# Reading a nanobody's interface with a hydrogenase expression/formation protein

The surface this nanobody covers includes an exposed strand, parts of the helices on either side, a loop bearing two phenylalanines and the C-terminal tail. It belongs to a hydrogenase expression/formation protein from the Terrabacteria group, whose sequence here may represent a single domain.

Target: MKKIVLLGIGNLLYSDEGLGVQVVQALQREYFFPDNVEVVDGGTQGLLLLEYLEEADYFLCVDAVNGGEEPGTLIRMEREELPHYVGIKMSQHQLGFQEVLALARLRGTLPEKIVLLGLQPASFDFGMELSAPIYQALPTLKEALLEQLREWDAMPLKIE

Starting nanobody: QVQLQESGGGLVQTGGSLRLSCKASGRSVSELSVAWSRQAPGKQREFVASIVAGDDTEYYSGSVKGRFTVSRDNAKETVYLQMNDLKPEDSAVYYCAAKLLLTSGGISRIKTYWGRGTQVTVSS

Folding the sequences together gives this model.
């Protein structure tokens, strides 16, 4: 059975930069996951996340992604696309995650599958609230995450 | 880590009652949010009931609400599912699952553990 890590990263203090953490925290509350899935609120911890990346066979990451799109646009990147997009500007905490990816590559420990799902942010202002475009797009991001888990045969049980 | 063992299943007539037990080891059951699910042959696993760590908030699926009660006994390290007014459509393998919140180095993670299940068969 493949080990799956679902990881949210971001900074809750800076509006849309926190969206990855907010979504993962919601999923942690709303679902019971299969026992091969670990759901991780990574916050802004950077290189401390290396262990979660290296332990995964399949890795699903959630974050704000600057793809040059309209705010709230869903952005998806896969393992093969990550080298092409290493230079894409994400939030500042993603410099640490890019370093984690680079270190795992050098160590030969990258997961078999890596998917990043995110939204194009509108705001990084100081504050805990998501911008309206991001708040409105959260259901779409959540459904994309659940669909990715379903494709990996890891659909969680929703609490009713 | 956490191990879960279900017990209390069996054969019962329509209208009857059973009490299922989910015994936890490795951690105190007081630290765990626990759910009951069930799976009938050829069907997907479905949520039945849950009890939240800390405040013991209870949730029930619509199909069992009013008939089933979930409860926690910390002294016995056990979560119970009391099933009353059983119907043939309640026949399934019943599984318990536990969520454990782990925090280390500023990282929070949820690990989920599943039991092996106990068979409930409700005869007509």
């Amino acid at each position: 059975m493949k080990k799956i890590v679902l990881l949210g990263i971001g900074n809750l203090l800076y509006s849309d930069e926190g969206l990855g953490v907010q979504v993962v925290q919601a999923l942690q509350r709303e679902y019971f996951f299969p026992d091969n899935v670990e759901v991780v609120d990574g916050g802004t911890q950077g290189l401390l996340l290396l262990e979660y990346l290296e332990e995964a066979d399949y890795f699903l990451c959630v974050d704000a992604v600057n793809g040059g799109e309209e705010p709230g646009t869903l952005i998806r990147m896969e393992r093969e696309e990550l080298p092409h997009y290493v230079g894409i500007k994400m939030s500042q905490h993603q410099l640490g995650f890019q370093e984690v990816l680079a270190l795992a590559r050098l160590r030969g420990t990258l997961p078999e599958k890596i998917v990043l799902l995110g939204l194009q942010p509108a705001s990084f202002d100081f504050g805990m609230e998501l911008s309206a475009p991001i708040y409105q797009a959260l259901p779409t991001l959540k459904e994309a995450l659940l669909e990715q888990l379903r494709e990996w045969d890891a659909m969680p049980l929703k609490i009713e | 880590q956490v191990q879960l063992q279900e017990s209390g299943g069996g054969l019962v007539q329509t209208g009857g009652s059973l009490r299922l037990s989910c015994k936890a080891s490795g951690r105190s059951v007081s630290e765990l949010s626990v759910a009951w699910s069930r799976q009938a042959p050829g069907k997907q696993r479905e949520f039945v009931a849950s009890i939240v760590a800390g405040d013991d908030t209870e949730y029930y699926s619509g199909s069992v609400k009013g008939r089933f009660t979930v409860s926690r006994d910390n002294a016995k390290e056990t979560v119970y599912l009391q099933m009353n007014d059983l119907k043939p459509e309640d026949s399934a393998v019943y599984y318990c699952a536990a969520k454990l919140l782990l925090t280390s180095g500023g990282i929070s993670r949820i690990k989920t553990y599943w039991g092996r299940g106990t068979q409930v068969t409700v005869s007509s």

All structures and binding outcomes here are computed, and none is measured. Residues are numbered sequentially along each chain, without an antibody numbering scheme. Each trial makes replacements in the binder and is compared with the working design, the best one up to that point.

## CDR3 and the surfaces flanking it

Trial 1. The binder's Ile107, in CDR3, rests against the target's Gln45, Leu48, Leu49 and Tyr52. After I107R, how well does this binder bind?

Prediction: Probably far less well than before. Arginine still meets Tyr52 and forms a salt bridge with the target's Glu51, but loses the glutamine and leucines. The charge pair apparently cannot repay the loss of nonpolar packing.

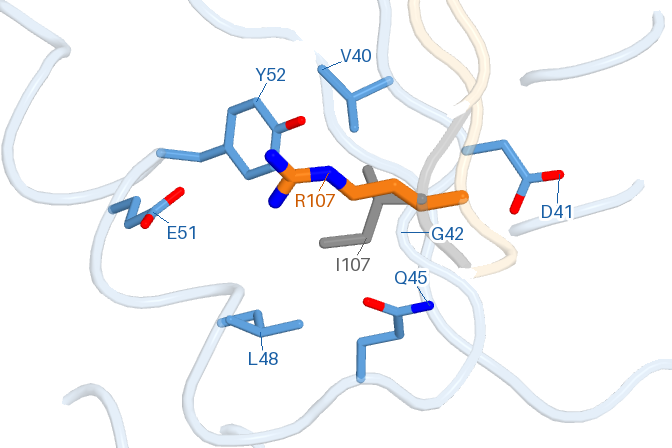
I107R near the target's Gln45, Leu48, Glu51 and Tyr52, with the old side chain gray, the new one orange and target residues blue. Dashes in these pictures mark polar contacts in a single prediction; the description keeps to bonds found in a majority of the models.

Trial 2. The binder's Tyr59, in CDR2, lies against Ile159 in the target's tail, while Ala98 in CDR3 grazes the target's Phe32. Would the Y59L and A98V variant bind less well than the working design?

Prediction: Yes, much less well. Leu59 hardly reaches Ile159 and Val98 still only grazes Phe32, although the binder's Trp114 gains contact with that ring. Losing tyrosine's broad face may be costly, but the replacements cannot be judged separately.

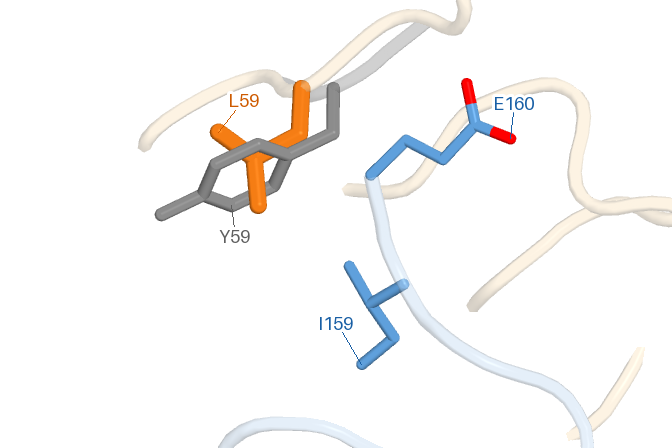
Y59L beside the target's Ile159 and Glu160.

Trial 3. The binder's Ala97, at the base of CDR3, sits against the target's Phe32. How would A97W change engagement with the target?

Prediction: It weakens engagement sharply, and the complex can no longer be modelled reliably. Alanine's methyl group already reaches Phe32, so tryptophan probably takes up space the target's ring needs.

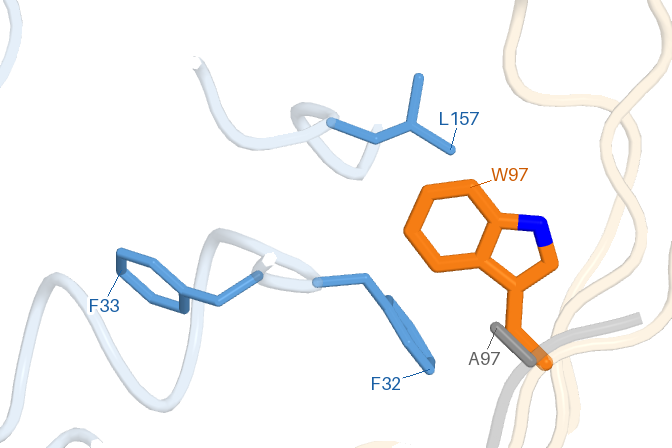
A97W with the target's Phe32, Phe33 and Leu157.

Trial 4. The binder's Ile107 covers the target's patch around Leu48 and Leu49, and its Thr112 touches the target's Phe33. After I107L and T112I, how well does it bind?

Prediction: Probably much worse, with no dependable placement on the target. Leucine branches at a different carbon from isoleucine, and Ile112 trades a hydroxyl for more bulk. Either could spoil a close fit.

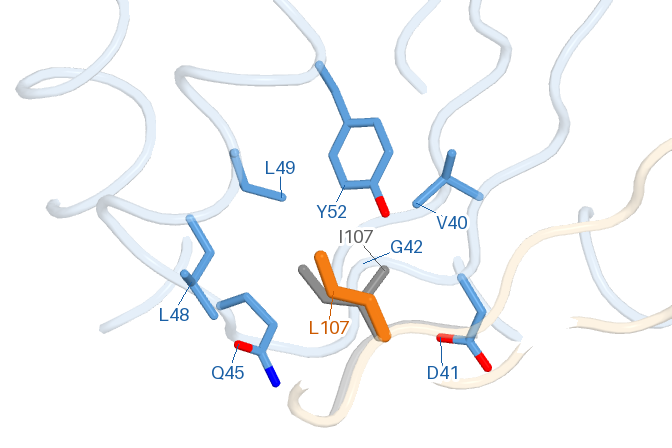
I107L among the target's Gln45, Leu48, Leu49 and Tyr52.

Trial 5. The binder's Ala35, in CDR1, touches the target's Phe32. Its Arg109, in CDR3, lies along the target's Glu38, Val40 and Tyr52, forming a salt bridge with Glu38. Would the A35Y and R109T variant bind less well than the working design?

Prediction: Yes, far less well, and its position on the target is uncertain. Tyrosine may crowd Phe32, while threonine lacks arginine's reach and charge. Their shares of the loss are unknown.

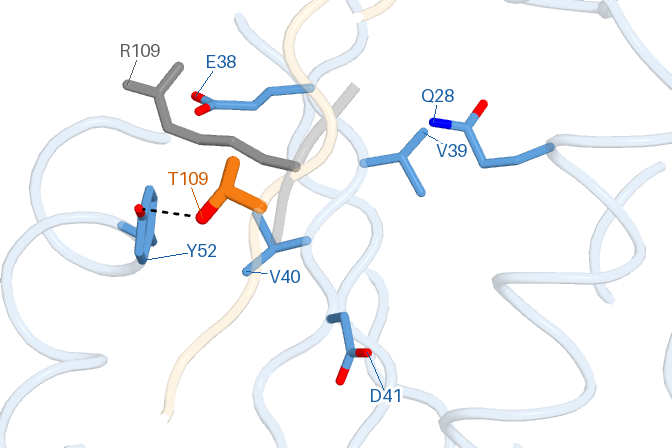
R109T with the target's Glu38, Val40 and Tyr52.

## CDR2 and the middle of CDR3

Trial 6. The binder's Val52, in CDR2, makes no consistent contact with the target. How would V52T change engagement?

Prediction: It strengthens engagement, and V52T enters the working design. Thr52 has no regular target partner either, so contacts do not explain the gain. A hydroxyl on a side chain of similar shape might suit the loop's own conformation or its exposure to water.

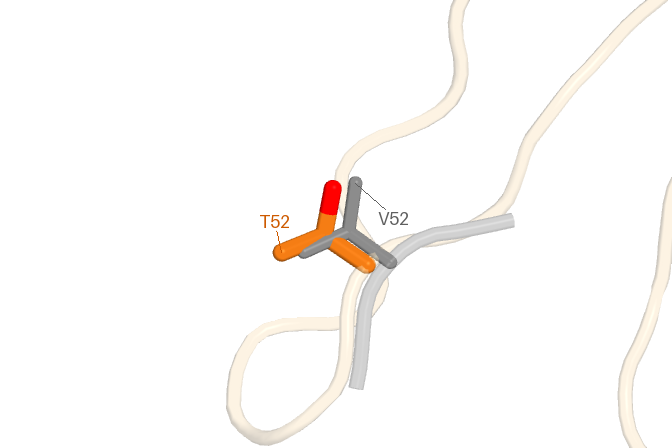
V52T, with no target residue near enough to appear.

Trial 7. The binder's Ser50, in CDR2, brushes the target's Ile159, and Ile107 still occupies the leucine patch. After S50F and I107V, how well does this binder bind?

Prediction: Probably far less well. Phe50 reaches the target's Phe32 and Ile159, but the binder's Tyr59 loses Ile159 and its Thr112 loses Phe32. Val107 keeps the target's Gln45, Leu49 and Tyr52 but misses Leu48, and the binder's Arg109 loses a hydrogen bond to Tyr52. The new ring may displace its neighbours, the shorter valine may underfill its patch, or both.

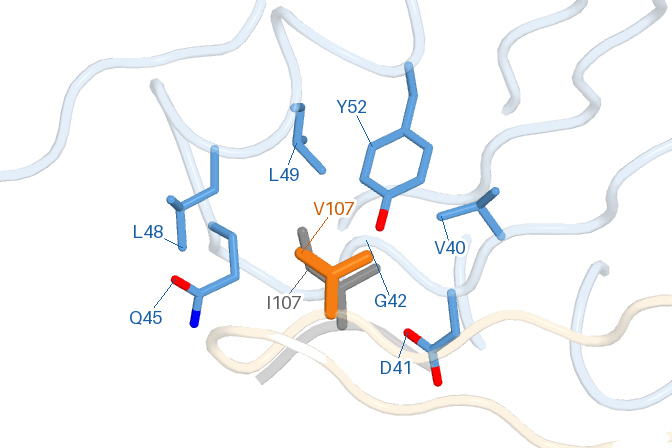
I107V facing the target's Gln45, Leu48, Leu49 and Tyr52.

Trial 8. In CDR3, Gly105 skims the target's Gln45 and Leu48. The binder's Ile110 touches the target's Gln28 and pairs with Val39 through backbone hydrogen bonding. Would the G105M and I110T variant bind less well than the working design?

Prediction: No, it would bind better, and both replacements are kept. Met105 settles against Leu48. Thr110 preserves the earlier contacts and adds a hydrogen bond to Gln28. The binder's Thr112 gains a hydrogen bond to the target's Phe33 backbone, while Arg109 loses its bond to Tyr52. Added nonpolar contact or the new polar partners could account for the gain.

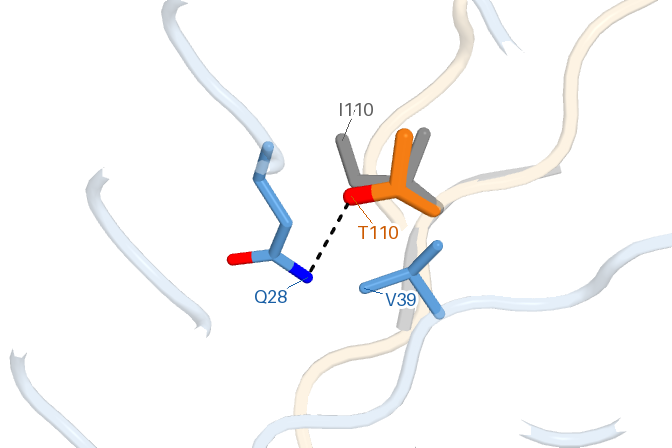
I110T beside the target's Gln28 and Val39.

Trial 9. The binder's Met105 now leans on the target's Leu48. How would reversing it with M105G change engagement?

Prediction: It leaves engagement essentially unchanged, and the working design retains methionine. Glycine again only skims Gln45 and Leu48. The methionine contact therefore seems to add little, which points to I110T as the main source of the previous gain.

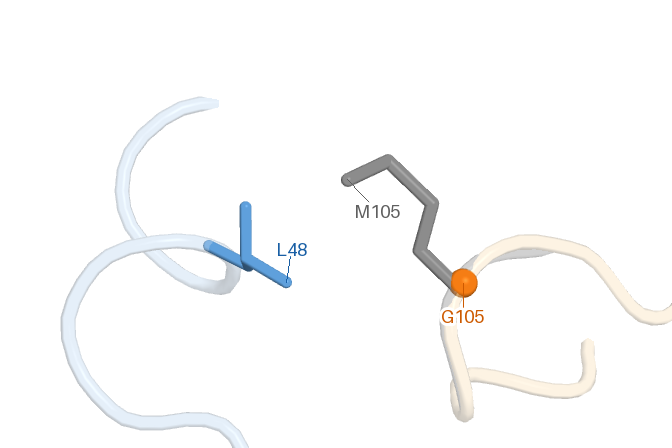
M105G next to the target's Leu48.

## Around the target's Phe32 and exposed strand

Trial 10. The binder's Ser33, in CDR1, has only glancing contact with the target's Phe32. After S33N, how well does this binder bind?

Prediction: Probably much less well. Asparagine touches Phe32 just as lightly, so the contacts offer no explanation. Its larger amide might disturb the shape of CDR1.

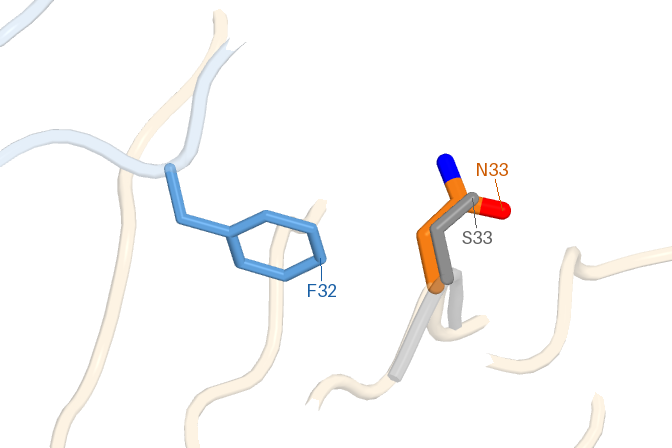
S33N near the target's Phe32.

Trial 11. The binder's Ala35 touches the target's Phe32, while its Thr110 hydrogen-bonds to the target's Gln28 and pairs with the Val39 backbone. Would the A35G and T110L variant bind less well than the working design?

Prediction: No, it would bind better, and both replacements carry forward. Gly35 has little contact with Phe32, which now meets the binder's Ser50. Leu110 gives up the bond to Gln28 but keeps the backbone pairing and nestles against the target's Gln28, Phe33 and Val39.

Elsewhere, the binder's Ile107 reaches the target's Gly42, its Ser108 backbone bonds to Gln28, and its Trp114 loses the target's Leu157. Glycine may let Phe32 settle in, and leucine may fill more of the space beside the strand, though neither is tested alone. Threonine's hydrogen bond appears dispensable in this setting.

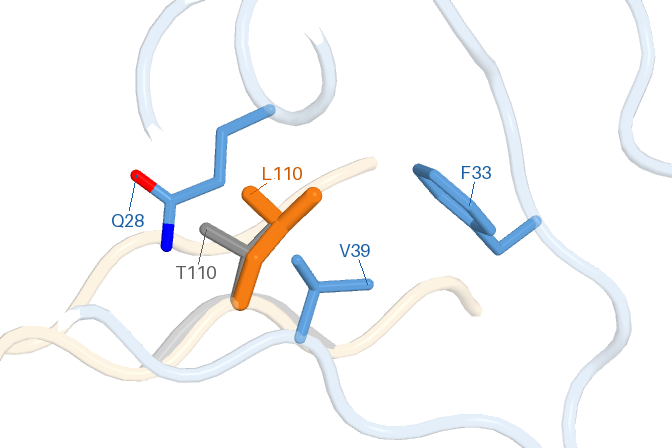
T110L among the target's Gln28, Phe33 and Val39.

Trial 12. In CDR3, Lys99 hydrogen-bonds to the backbone of the target's Gln28, Arg29 and Tyr31 and lies against Tyr31 and Phe32. The binder's Gly106 skirts the target's Asp41, Gly42 and Gln45. How would K99R with G106T change engagement?

Prediction: It weakens engagement greatly. Arg99 keeps Gln28, Arg29 and Phe32 but loses Tyr31. Thr106 hydrogen-bonds to Gln45, while the binder's Ile107 loses Gly42. Arginine's broad tip may fit the backbone oxygens poorly, or the loop may need glycine's flexibility.

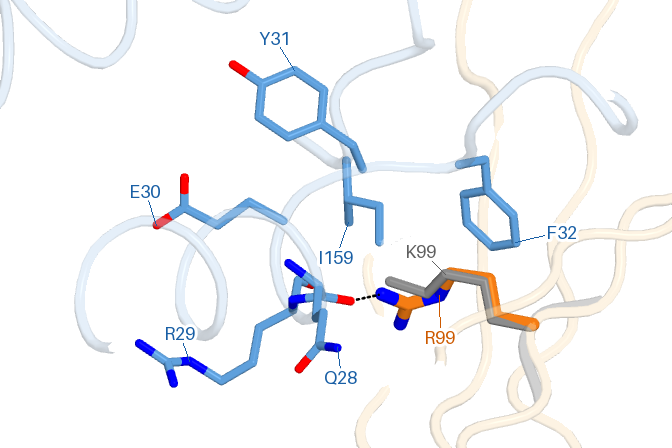
K99R with the target's Gln28, Arg29, Tyr31 and Phe32.

Trial 13. The binder's Gly106 passes lightly over the target's Asp41, Gly42 and Gln45. After G106S alone, how well does this binder bind?

Prediction: Probably far less well. Serine finds no lasting target contact, and the neighbouring Ile107 loses the target's Gly42, Gln45 and Leu49. The binder's Leu100 and Leu102 now engage the target's Gln28, and Arg109 gains a salt bridge with the target's Glu55, without making up the loss. Glycine likely permits a backbone turn that seats Ile107, which could also explain the threonine result.

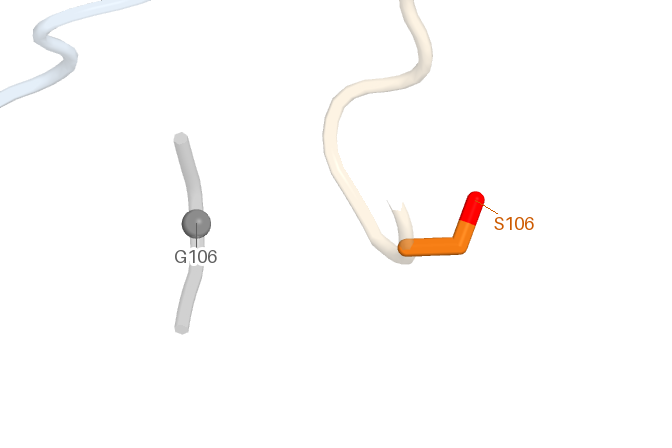
G106S, with the old binder superimposed on the new pose and no target residue close enough to show.

Trial 14. The binder's Val34, in CDR1, makes only marginal contact with the target's Phe32. Would the V34G variant bind less well than the working design?

Prediction: No, about as well, and valine stays. Glycine remains marginal to Phe32, while the binder's framework Phe47 gains contact with that ring. Valine's side chain seems to contribute little to this interface, though it could still matter for folding.

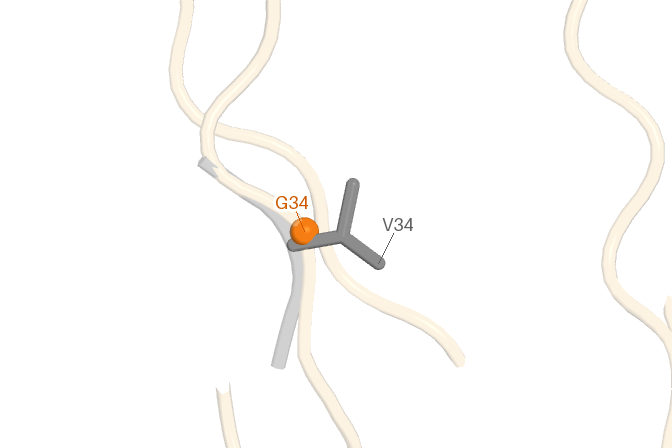
V34G, with no target residue within the view.

Trial 15. The binder's Lys99 bonds to the backbone of the target's Gln28, Arg29 and Tyr31, beside Phe32. How would K99E change engagement?

Prediction: It weakens engagement severely, leaving no trustworthy model of the complex. Backbone oxygens at the end of a helix welcome a positively charged hydrogen-bond donor. Glutamate offers negatively charged acceptors, which probably repel them.

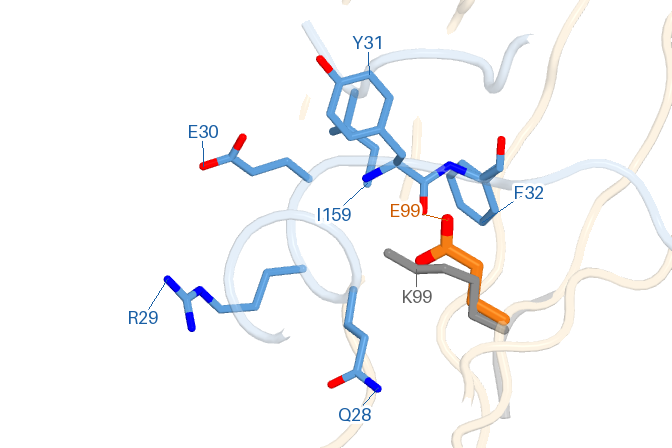
K99E, overlaid on the earlier design's pose, by the target's Gln28, Arg29, Tyr31 and Phe32.

Trial 16. The binder's Ala97 touches the target's Phe32, and its Ser108 backbone hydrogen-bonds to the target's Gln28 and to the Asp41 backbone. After A97Y and S108T, how well does it bind?

Prediction: Probably much worse, with no well-defined bound arrangement. Tyrosine plausibly crowds Phe32, as inferred for tryptophan at this position. Threonine's extra methyl could also interfere, but its effect is not isolated.

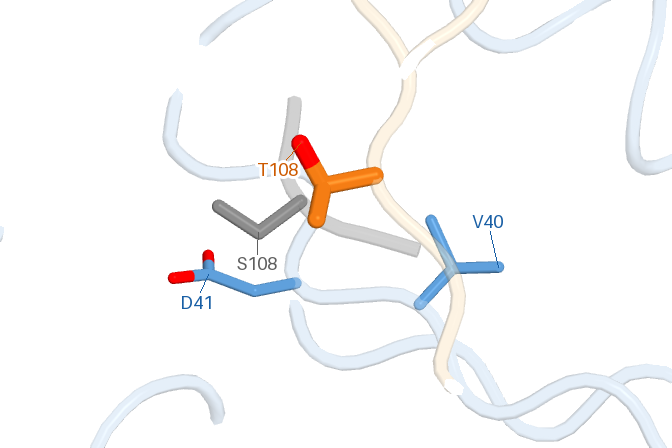
S108T, overlaid on the earlier design's pose, beside the target's Val40 and Asp41.

## The whole interface

The best design comes from trial 11 and carries A35G, V52T, G105M and I110L relative to the start. It is predicted to bind far better than the starting nanobody, with a confidently modelled interface.

Final nanobody: QVQLQESGGGLVQTGGSLRLSCKASGRSVSELSVGWSRQAPGKQREFVASITAGDDTEYYSGSVKGRFTVSRDNAKETVYLQMNDLKPEDSAVYYCAAKLLLTSMGISRLKTYWGRGTQVTVSS

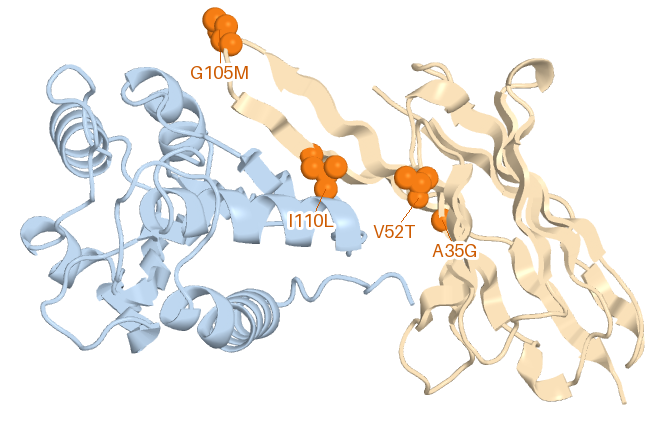
The final complex, with the target pale blue, the binder pale orange and side chains that differ from the start as orange spheres.

The predictions favor a CDR3 that pairs with the target's exposed strand, through the backbones of binder Ser108 and Leu110 against Asp41 and Val39. They favor glycine at binder position 106, isoleucine at 107 for the leucine patch, and lysine at 99 for the backbone oxygens at the helix end. Leucine at 110 suits the space between the target's Gln28, Phe33 and Val39, although threonine also serves.

Around the target's Phe32, the predictions favor small binder residues: Ala97, Ser33 and, on evidence from paired replacements, Gly35 and Ser50. Thr52 helps without a consistent contact, while positions 34 and 105 tolerate glycine. The best model also retains binder Arg109 against the target's Glu38, Thr112 and Trp114 at the phenylalanine loop, and Phe47 and Tyr59 against the tail, though none is tested individually.

The predictions argue against bulky rings at binder position 97, a negative charge at 99, a side chain at 106, and trading the nonpolar fit at 107 for a salt bridge.